Antibody variants against a charged loop of the thioesterase YbgC

A surface that mixes acids and bases at close range is awkward to bind, because a side chain that pairs with one charge may sit beside another that repels it. The acyl-CoA thioesterase YbgC from Planctomycetota posed this problem to an antibody Fv.

Target sequence: MALIYEHHLTVPPDAIDGQGHVNNVVYLNWMQDAAVAHSSAQGWTNARYKETGFSWVVRTHTIEYLREAFLNEEITVRTWIANMKKVTSLRRYEIVRDRDEAILAKAATNFAFINRKTAKIMRVPPELINSFEIVPDQT

Starting Fv: VH: EVQLVESGAEVKKPGSSVKVSCKASGGTFSDYGYSWVRQAPGQGLEWMGRINIGLNFIRYAQKFQGRVTITADESTSTAYMELSSLRSEDTAVYYCARTAPLKDLLVMDYWGQGTTVTVSS VL: QSALTQPASVSGSLGQSVTISCTGTSSEVSADLYVSWYQQHPGKAPNLMIYDTNRASGVSNRFSGSKSGNTASLTISGLQAEDEADYYCSSFAKHRTFVFGGGTKLTVL

Antibody residues carry H: for the heavy chain or L: for the light chain and are numbered sequentially along each, while target residues have no prefix. All structures and binding outcomes here were predicted by computer, and none was measured.

The site centred on a loop of Asp98, Arg99, Asp100 and Glu101, beside strands bearing Glu6, Glu74, Arg78 and Arg97. CDR-H2 gathered around Glu101, CDR-H3 lay along Arg99 and Asp100, and CDR-L3 faced Asp98. Each round edited the template, meaning the best design so far, and edits were kept only if they improved predicted binding.

Round 1 changed H:asparagine 52 to glutamine and H:aspartate 104 to leucine, and the variant was predicted to bind more weakly. In the template, H:Asn52 of CDR-H2 hydrogen-bonded to Glu101, while H:Asp104 of CDR-H3 formed a salt bridge with Arg97. The variant could not be placed reliably on the target, so its contacts were unknown and neither edit could be singled out.

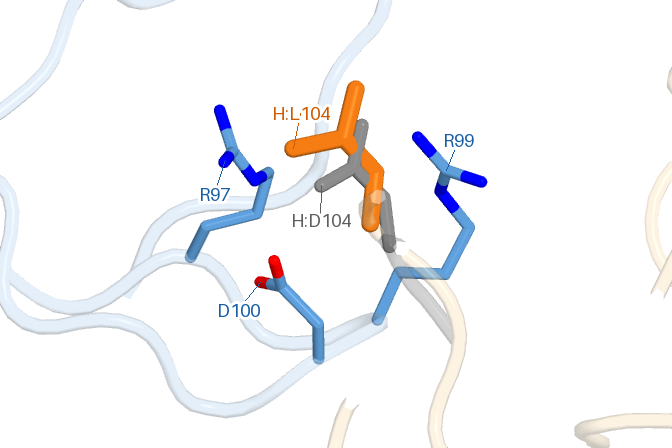
H:aspartate 104 to leucine near Arg97, Arg99 and Asp100, with the old side chain gray, the new one orange and target residues blue. These views use one predicted model apiece and draw its polar contacts as dashes; some don't hold up in repeat predictions, and the text doesn't count them.

Round 2 combined H:arginine 59 to lysine, H:aspartate 104 to glutamate and H:leucine 106 to tyrosine. Predicted binding weakened. H:Arg59 in CDR-H2 had paired with Glu6, and H:Leu106 in CDR-H3 had rested against Arg99, Asp100 and Glu101. Every charge was preserved, which suggested a problem of reach or bulk, although no dependable complex emerged to show it.

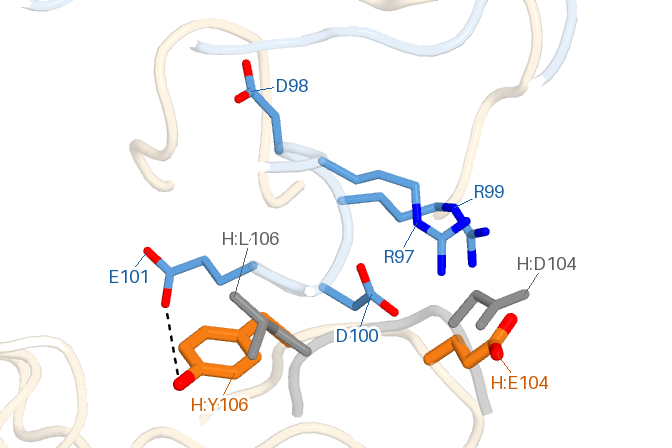
H:leucine 106 to tyrosine and H:aspartate 104 to glutamate, beside target residues Arg97 through Glu101.

In round 3, L:aspartate 32 to asparagine left predicted binding about the same. This CDR-L1 residue only grazed Asn72 as aspartate, and Leu71 and Asn72 as asparagine. Its charge apparently mattered little at the rim of the site.

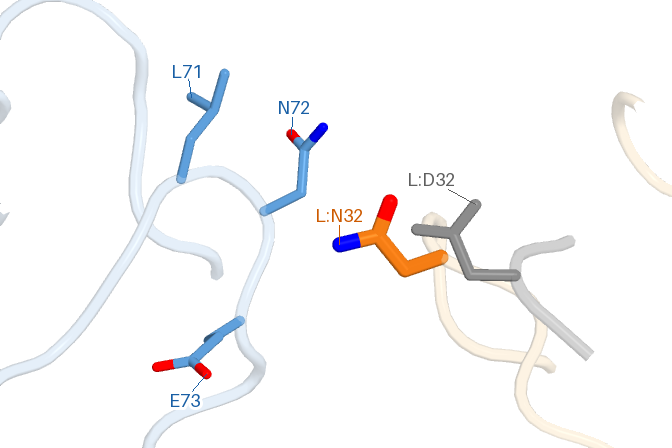
L:aspartate 32 to asparagine, with Leu71, Asn72 and Glu73.

Round 4 brought together H:leucine 55 to tyrosine, H:lysine 103 to asparagine and L:tyrosine 34 to phenylalanine, giving a design predicted to bind more weakly. H:Leu55 of CDR-H2 had nestled against Val96, Glu101 and Ile103, H:Lys103 had skimmed Asp100, and L:Tyr34 had leaned on Arg99. A ring at H:55 may have fitted poorly, but the new arrangement was uncertain and any of the edits could have contributed.

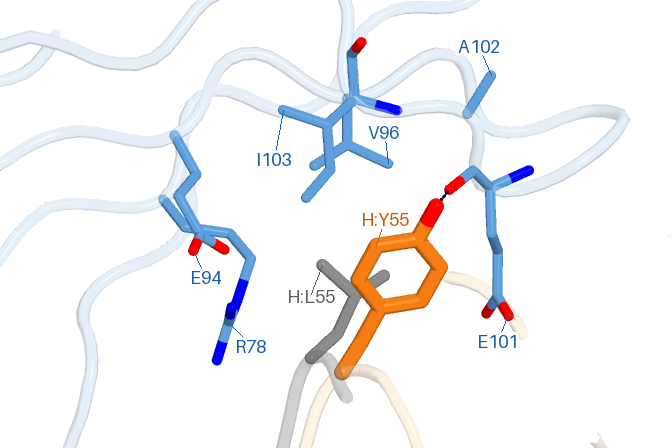
H:leucine 55 to tyrosine among Arg78, Val96, Glu101 and Ile103.

Round 5 paired H:aspartate 104 to tyrosine with L:arginine 96 to tyrosine, and the prediction was for weaker binding. L:Arg96 in CDR-L3 had bridged to Glu6 and Asp98, though it also lay near the like charge of Arg78. Both edits exchanged a salt-bridging side chain for a neutral ring. Their effects could not be separated, and the variant found no convincing position.

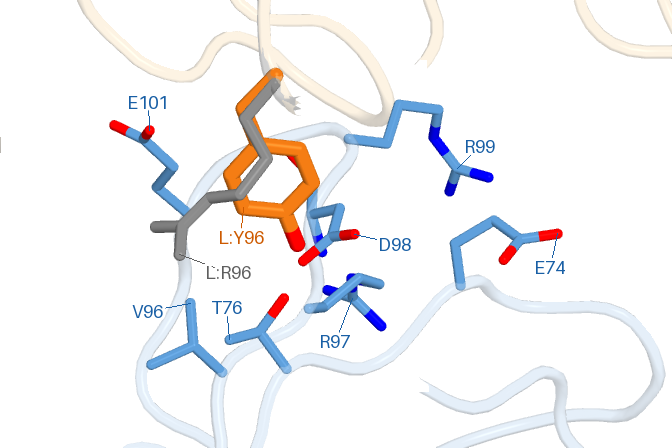
L:arginine 96 to tyrosine, laid onto the template's pose, near Glu74, Thr76, Asp98 and Glu101.

Round 6 changed H:arginine 50 to tyrosine, H:asparagine 52 to threonine and H:leucine 105 to tryptophan. This Fv was predicted to bind more weakly. H:Arg50 and H:Asn52 had held Glu101 by a salt bridge and a hydrogen bond, and H:Leu105 had lain against Arg99. Depriving the carboxylate of its partners was a plausible cost, as was the indole's bulk, but the model was too uncertain to decide.

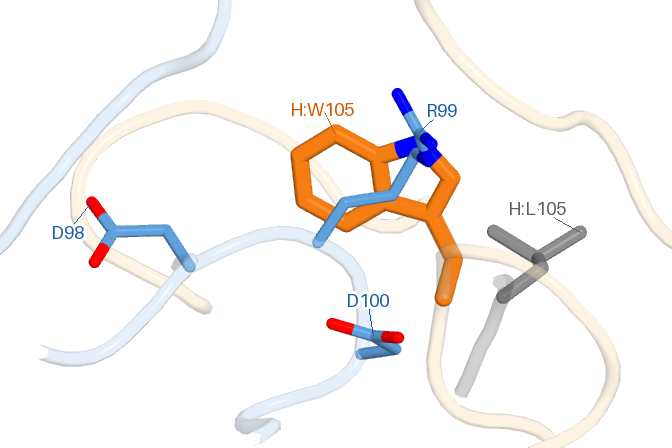
H:leucine 105 to tryptophan, laid onto the template's pose, beside Asp98, Arg99 and Asp100.

Round 7 tried H:aspartate 104 to glycine alone, which weakened predicted binding. Besides pairing with Arg97, the aspartate had made a backbone hydrogen bond to Arg99. Glycine removes the side chain and frees the backbone, so it may have loosened CDR-H3, though there was no trustworthy structure to confirm this.

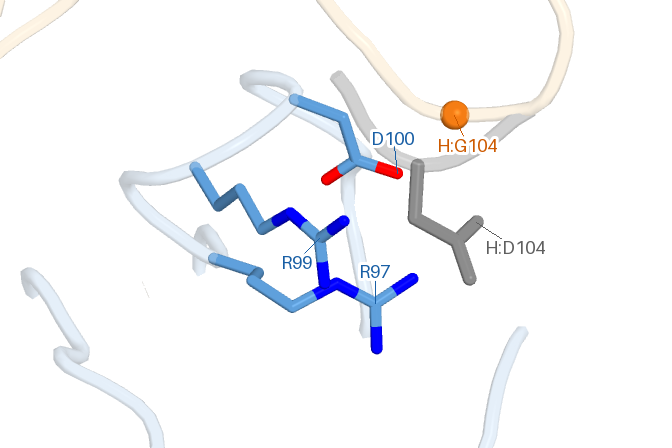
H:aspartate 104 to glycine, with Arg97, Arg99 and Asp100.

With H:leucine 55 to valine in round 8, the antibody was predicted to bind more weakly. Leucine had combined its packing with a backbone hydrogen bond to Arg78. The variant's contacts remained unresolved, but valine is shorter and branches closer to the backbone, so it may have failed to reach Val96 and Ile103.

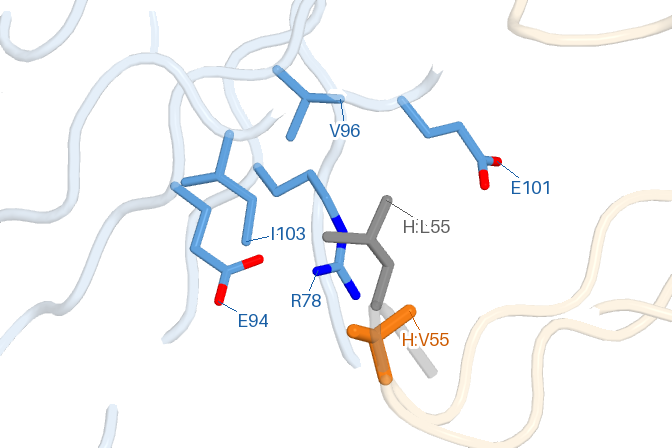
H:leucine 55 to valine, facing Arg78, Val96, Glu101 and Ile103.

Round 9, H:phenylalanine 57 to tyrosine, made no appreciable difference to predicted binding. The CDR-H2 ring still lay against Glu101 and now hydrogen-bonded to it as well. That bond perhaps only repaid the cost of taking polar groups out of water.

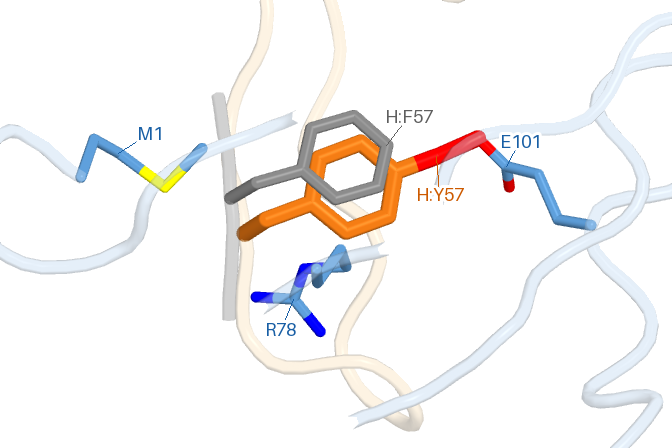
H:phenylalanine 57 to tyrosine near Met1, Arg78 and Glu101.

Round 10 joined H:leucine 55 to histidine with H:aspartate 104 to leucine, and weaker binding was predicted. The edits put a polar ring where leucine had met Val96 and Ile103, and removed the acid that had paired with Arg97. No clear binding mode emerged, and neither edit was tested alone.

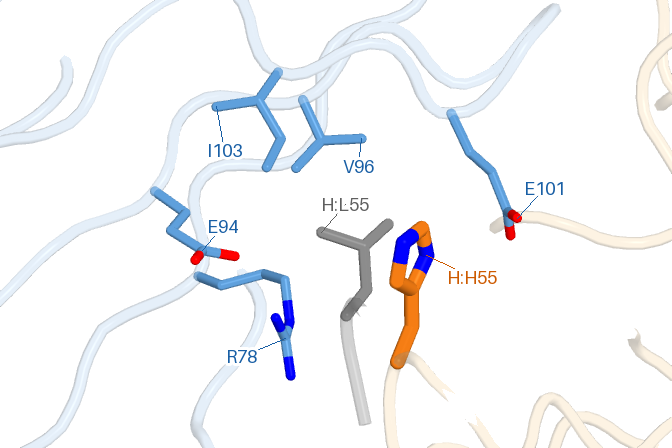
H:leucine 55 to histidine, with Arg78, Val96, Glu101 and Ile103.

In round 11, H:aspartate 104 to isoleucine gave a variant predicted to bind about as tightly as the template. The Arg97 salt bridge went, but so did the close approach to negatively charged Asp100, and isoleucine packed against Arg99 while keeping the backbone hydrogen bond. Set beside glycine, this suggested that supporting the backbone contact mattered more than carrying a charge.

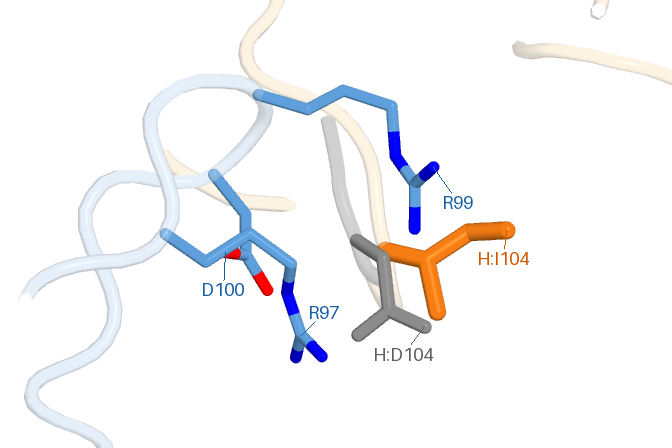
H:aspartate 104 to isoleucine beside Arg97, Arg99 and Asp100.

Round 12 changed H:leucine 106 to glutamine, and predicted binding held level. The hydrogen bond between its backbone and that of Arg99 survived. Glutamine gave up packing against Arg99 and Glu101 but bonded to the backbone of Asp100. Elsewhere, L:Tyr34 gained a hydrogen bond to Arg99, L:Phe92 met Glu101 and H:Ile58 met Met1, so gains and losses seemed to cancel.

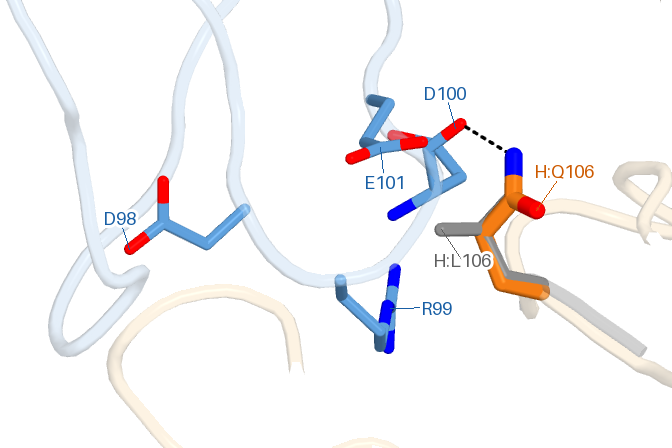
H:leucine 106 to glutamine along the target loop from Asp98 to Glu101.

Round 13 took H:leucine 106 to tyrosine by itself. The design was predicted to bind more weakly, so this edit could have sufficed to explain round 2. Its placement was unreliable, but since leucine and glutamine both fitted, a large rigid ring was probably too much so close to the target's backbone.

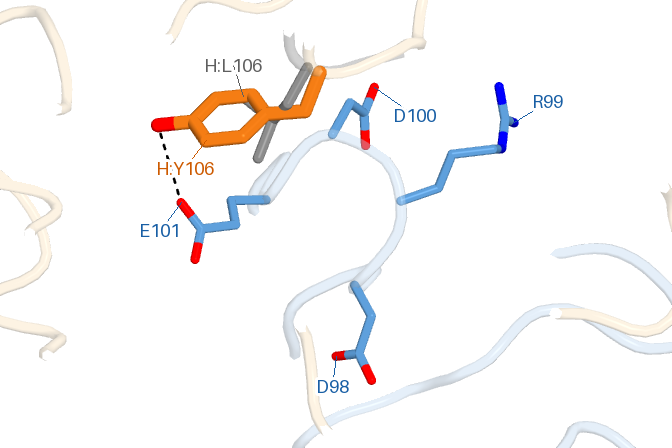
H:leucine 106 to tyrosine, with Asp98, Arg99, Asp100 and Glu101.

Round 14 combined H:leucine 55 to arginine with H:phenylalanine 57 to threonine. The variant was predicted to bind more tightly and replaced the starting Fv as the template. H:Arg55 lost leucine's contacts with Val96 and Arg78, but stayed against Ile103 and hydrogen-bonded to the backbone of Glu101. H:Thr57 gave up the ring's packing on Glu101 and merely brushed Arg78.

Further off, H:Asp104 gained a salt bridge with Arg67, L:Phe92 met Glu74 and L:His95 met His8, while L:Arg96 left Thr76. Arginine's long, flexible stem and polar tip may have offered a combination that valine, histidine and tyrosine lacked, although the gain belonged to the two edits together.

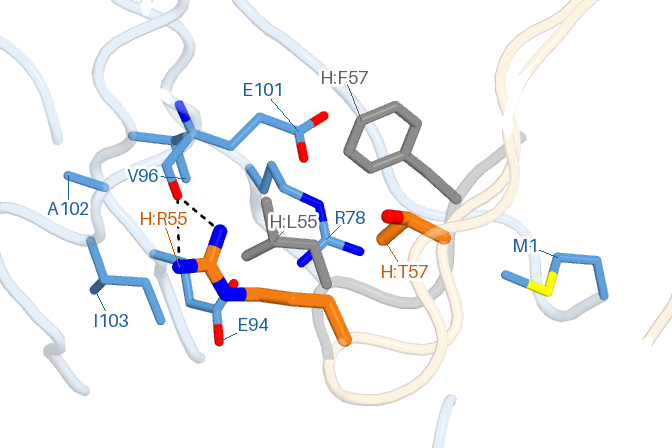
H:leucine 55 to arginine and H:phenylalanine 57 to threonine, near Arg78, Val96, Glu101 and Ile103.

Round 15 changed L:alanine 31 to lysine, L:phenylalanine 92 to isoleucine and L:arginine 96 to serine. This design was predicted to bind far more tightly, and all three edits were carried forward. In the outgoing template, L:Arg96 had bridged to Glu6 and Glu101 while sitting close to Arg78. Serine shed both the bridges and that like-charge contact, and hydrogen-bonded to the backbone of Asp98. L:Ile92 kept the phenylalanine's contact with Arg99 but not those with Glu74 and Asp98, and L:Lys31 just reached Asn72, where alanine had made no lasting contact.

Their neighbours also engaged: L:Ser30 bonded to the backbone of Asn72, L:Lys94 paired with Glu74, and L:His95 made a backbone hydrogen bond to Asp98. Smaller CDR-L3 side chains may have let the light chain settle closer, but no edit was isolated.

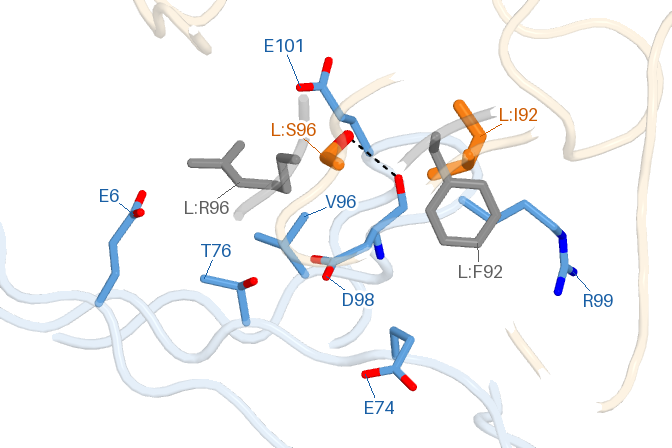
L:arginine 96 to serine and L:phenylalanine 92 to isoleucine, with Glu6, Glu74, Asp98, Arg99 and Glu101.

In round 16, H:isoleucine 58 to leucine tightened predicted binding and entered the template. Isoleucine had made no consistent contact and leucine only grazed Met1, which hardly explained the gain. Nearby, however, H:Arg55 and H:Asn56 gained backbone hydrogen bonds to Arg78 and H:Asn56 packed against Met1, while H:Asn52 lost its bond to Glu101. Moving the side chain's branch point may have reseated CDR-H2.

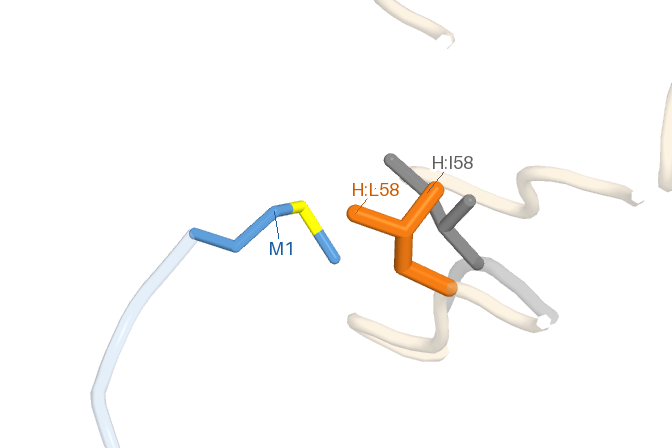
H:isoleucine 58 to leucine beside Met1.

Round 17 tried L:aspartate 32 to glutamate, with predicted binding essentially unchanged, and the template stood. Both acids made only glancing contact with Leu71 and Asn72, so length seemed to matter as little here as charge had.

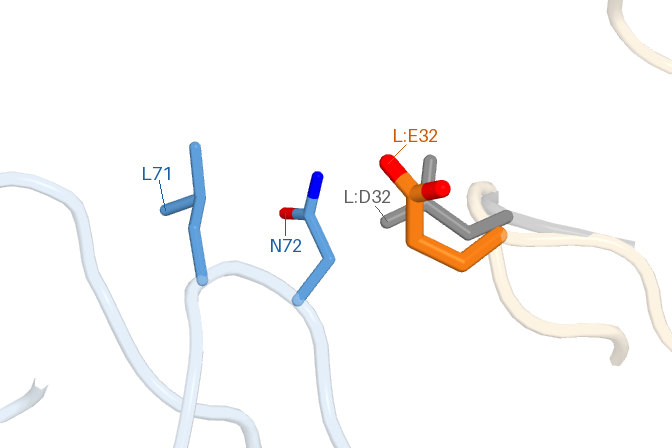
L:aspartate 32 to glutamate near Leu71 and Asn72.

The best design was the template from round 16, carrying H:Arg55, H:Thr57, H:Leu58, L:Lys31, L:Ile92 and L:Ser96. It was predicted to bind far more tightly than the starting Fv, and its interface was modelled with confidence.

Final Fv: VH: EVQLVESGAEVKKPGSSVKVSCKASGGTFSDYGYSWVRQAPGQGLEWMGRINIGRNTLRYAQKFQGRVTITADESTSTAYMELSSLRSEDTAVYYCARTAPLKDLLVMDYWGQGTTVTVSS VL: QSALTQPASVSGSLGQSVTISCTGTSSEVSKDLYVSWYQQHPGKAPNLMIYDTNRASGVSNRFSGSKSGNTASLTISGLQAEDEADYYCSSIAKHSTFVFGGGTKLTVL

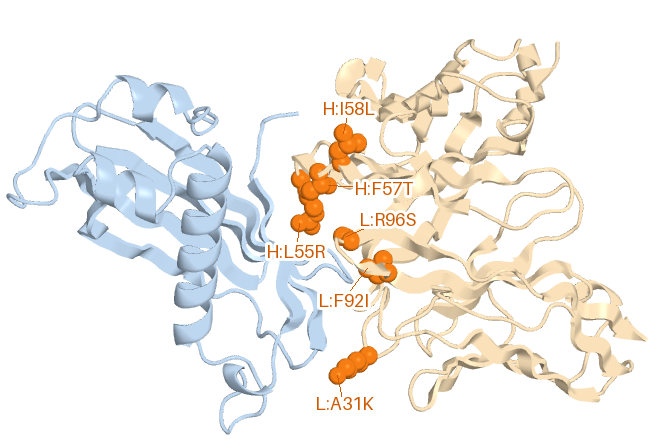
The whole final complex, with the target pale blue, the binder pale orange and side chains that differ from the start as orange spheres.

The predictions favored a binder that held the Asp98 to Glu101 loop through backbone hydrogen bonds and close packing. H:Asp104 and H:Leu106 made such bonds to Arg99, around which H:Leu105, L:Tyr34 and L:Ile92 packed. Aspartate or isoleucine served at H:104, and a medium-sized leucine or glutamine at H:106. Basic side chains met the target's acids, H:Arg50 with Glu101, H:Arg59 with Glu6 and L:Lys94 with Glu74, although none was tested singly.

In CDR-H2 they favored arginine at H:55 together with threonine at H:57, and leucine at H:58. In the light chain they favored the smaller L:Ile92 and L:Ser96 as a set with L:Lys31, while edits at L:32 offered nothing. They argued against glycine at H:104, valine at H:55 and tyrosine at H:106, and less directly against new rings at H:50, H:55, H:104, H:105 and L:96, which appeared only in combinations. On this crowded, charged surface, a salt bridge made beside a like charge could be given up without predicted loss when packing and backbone bonds held the loop.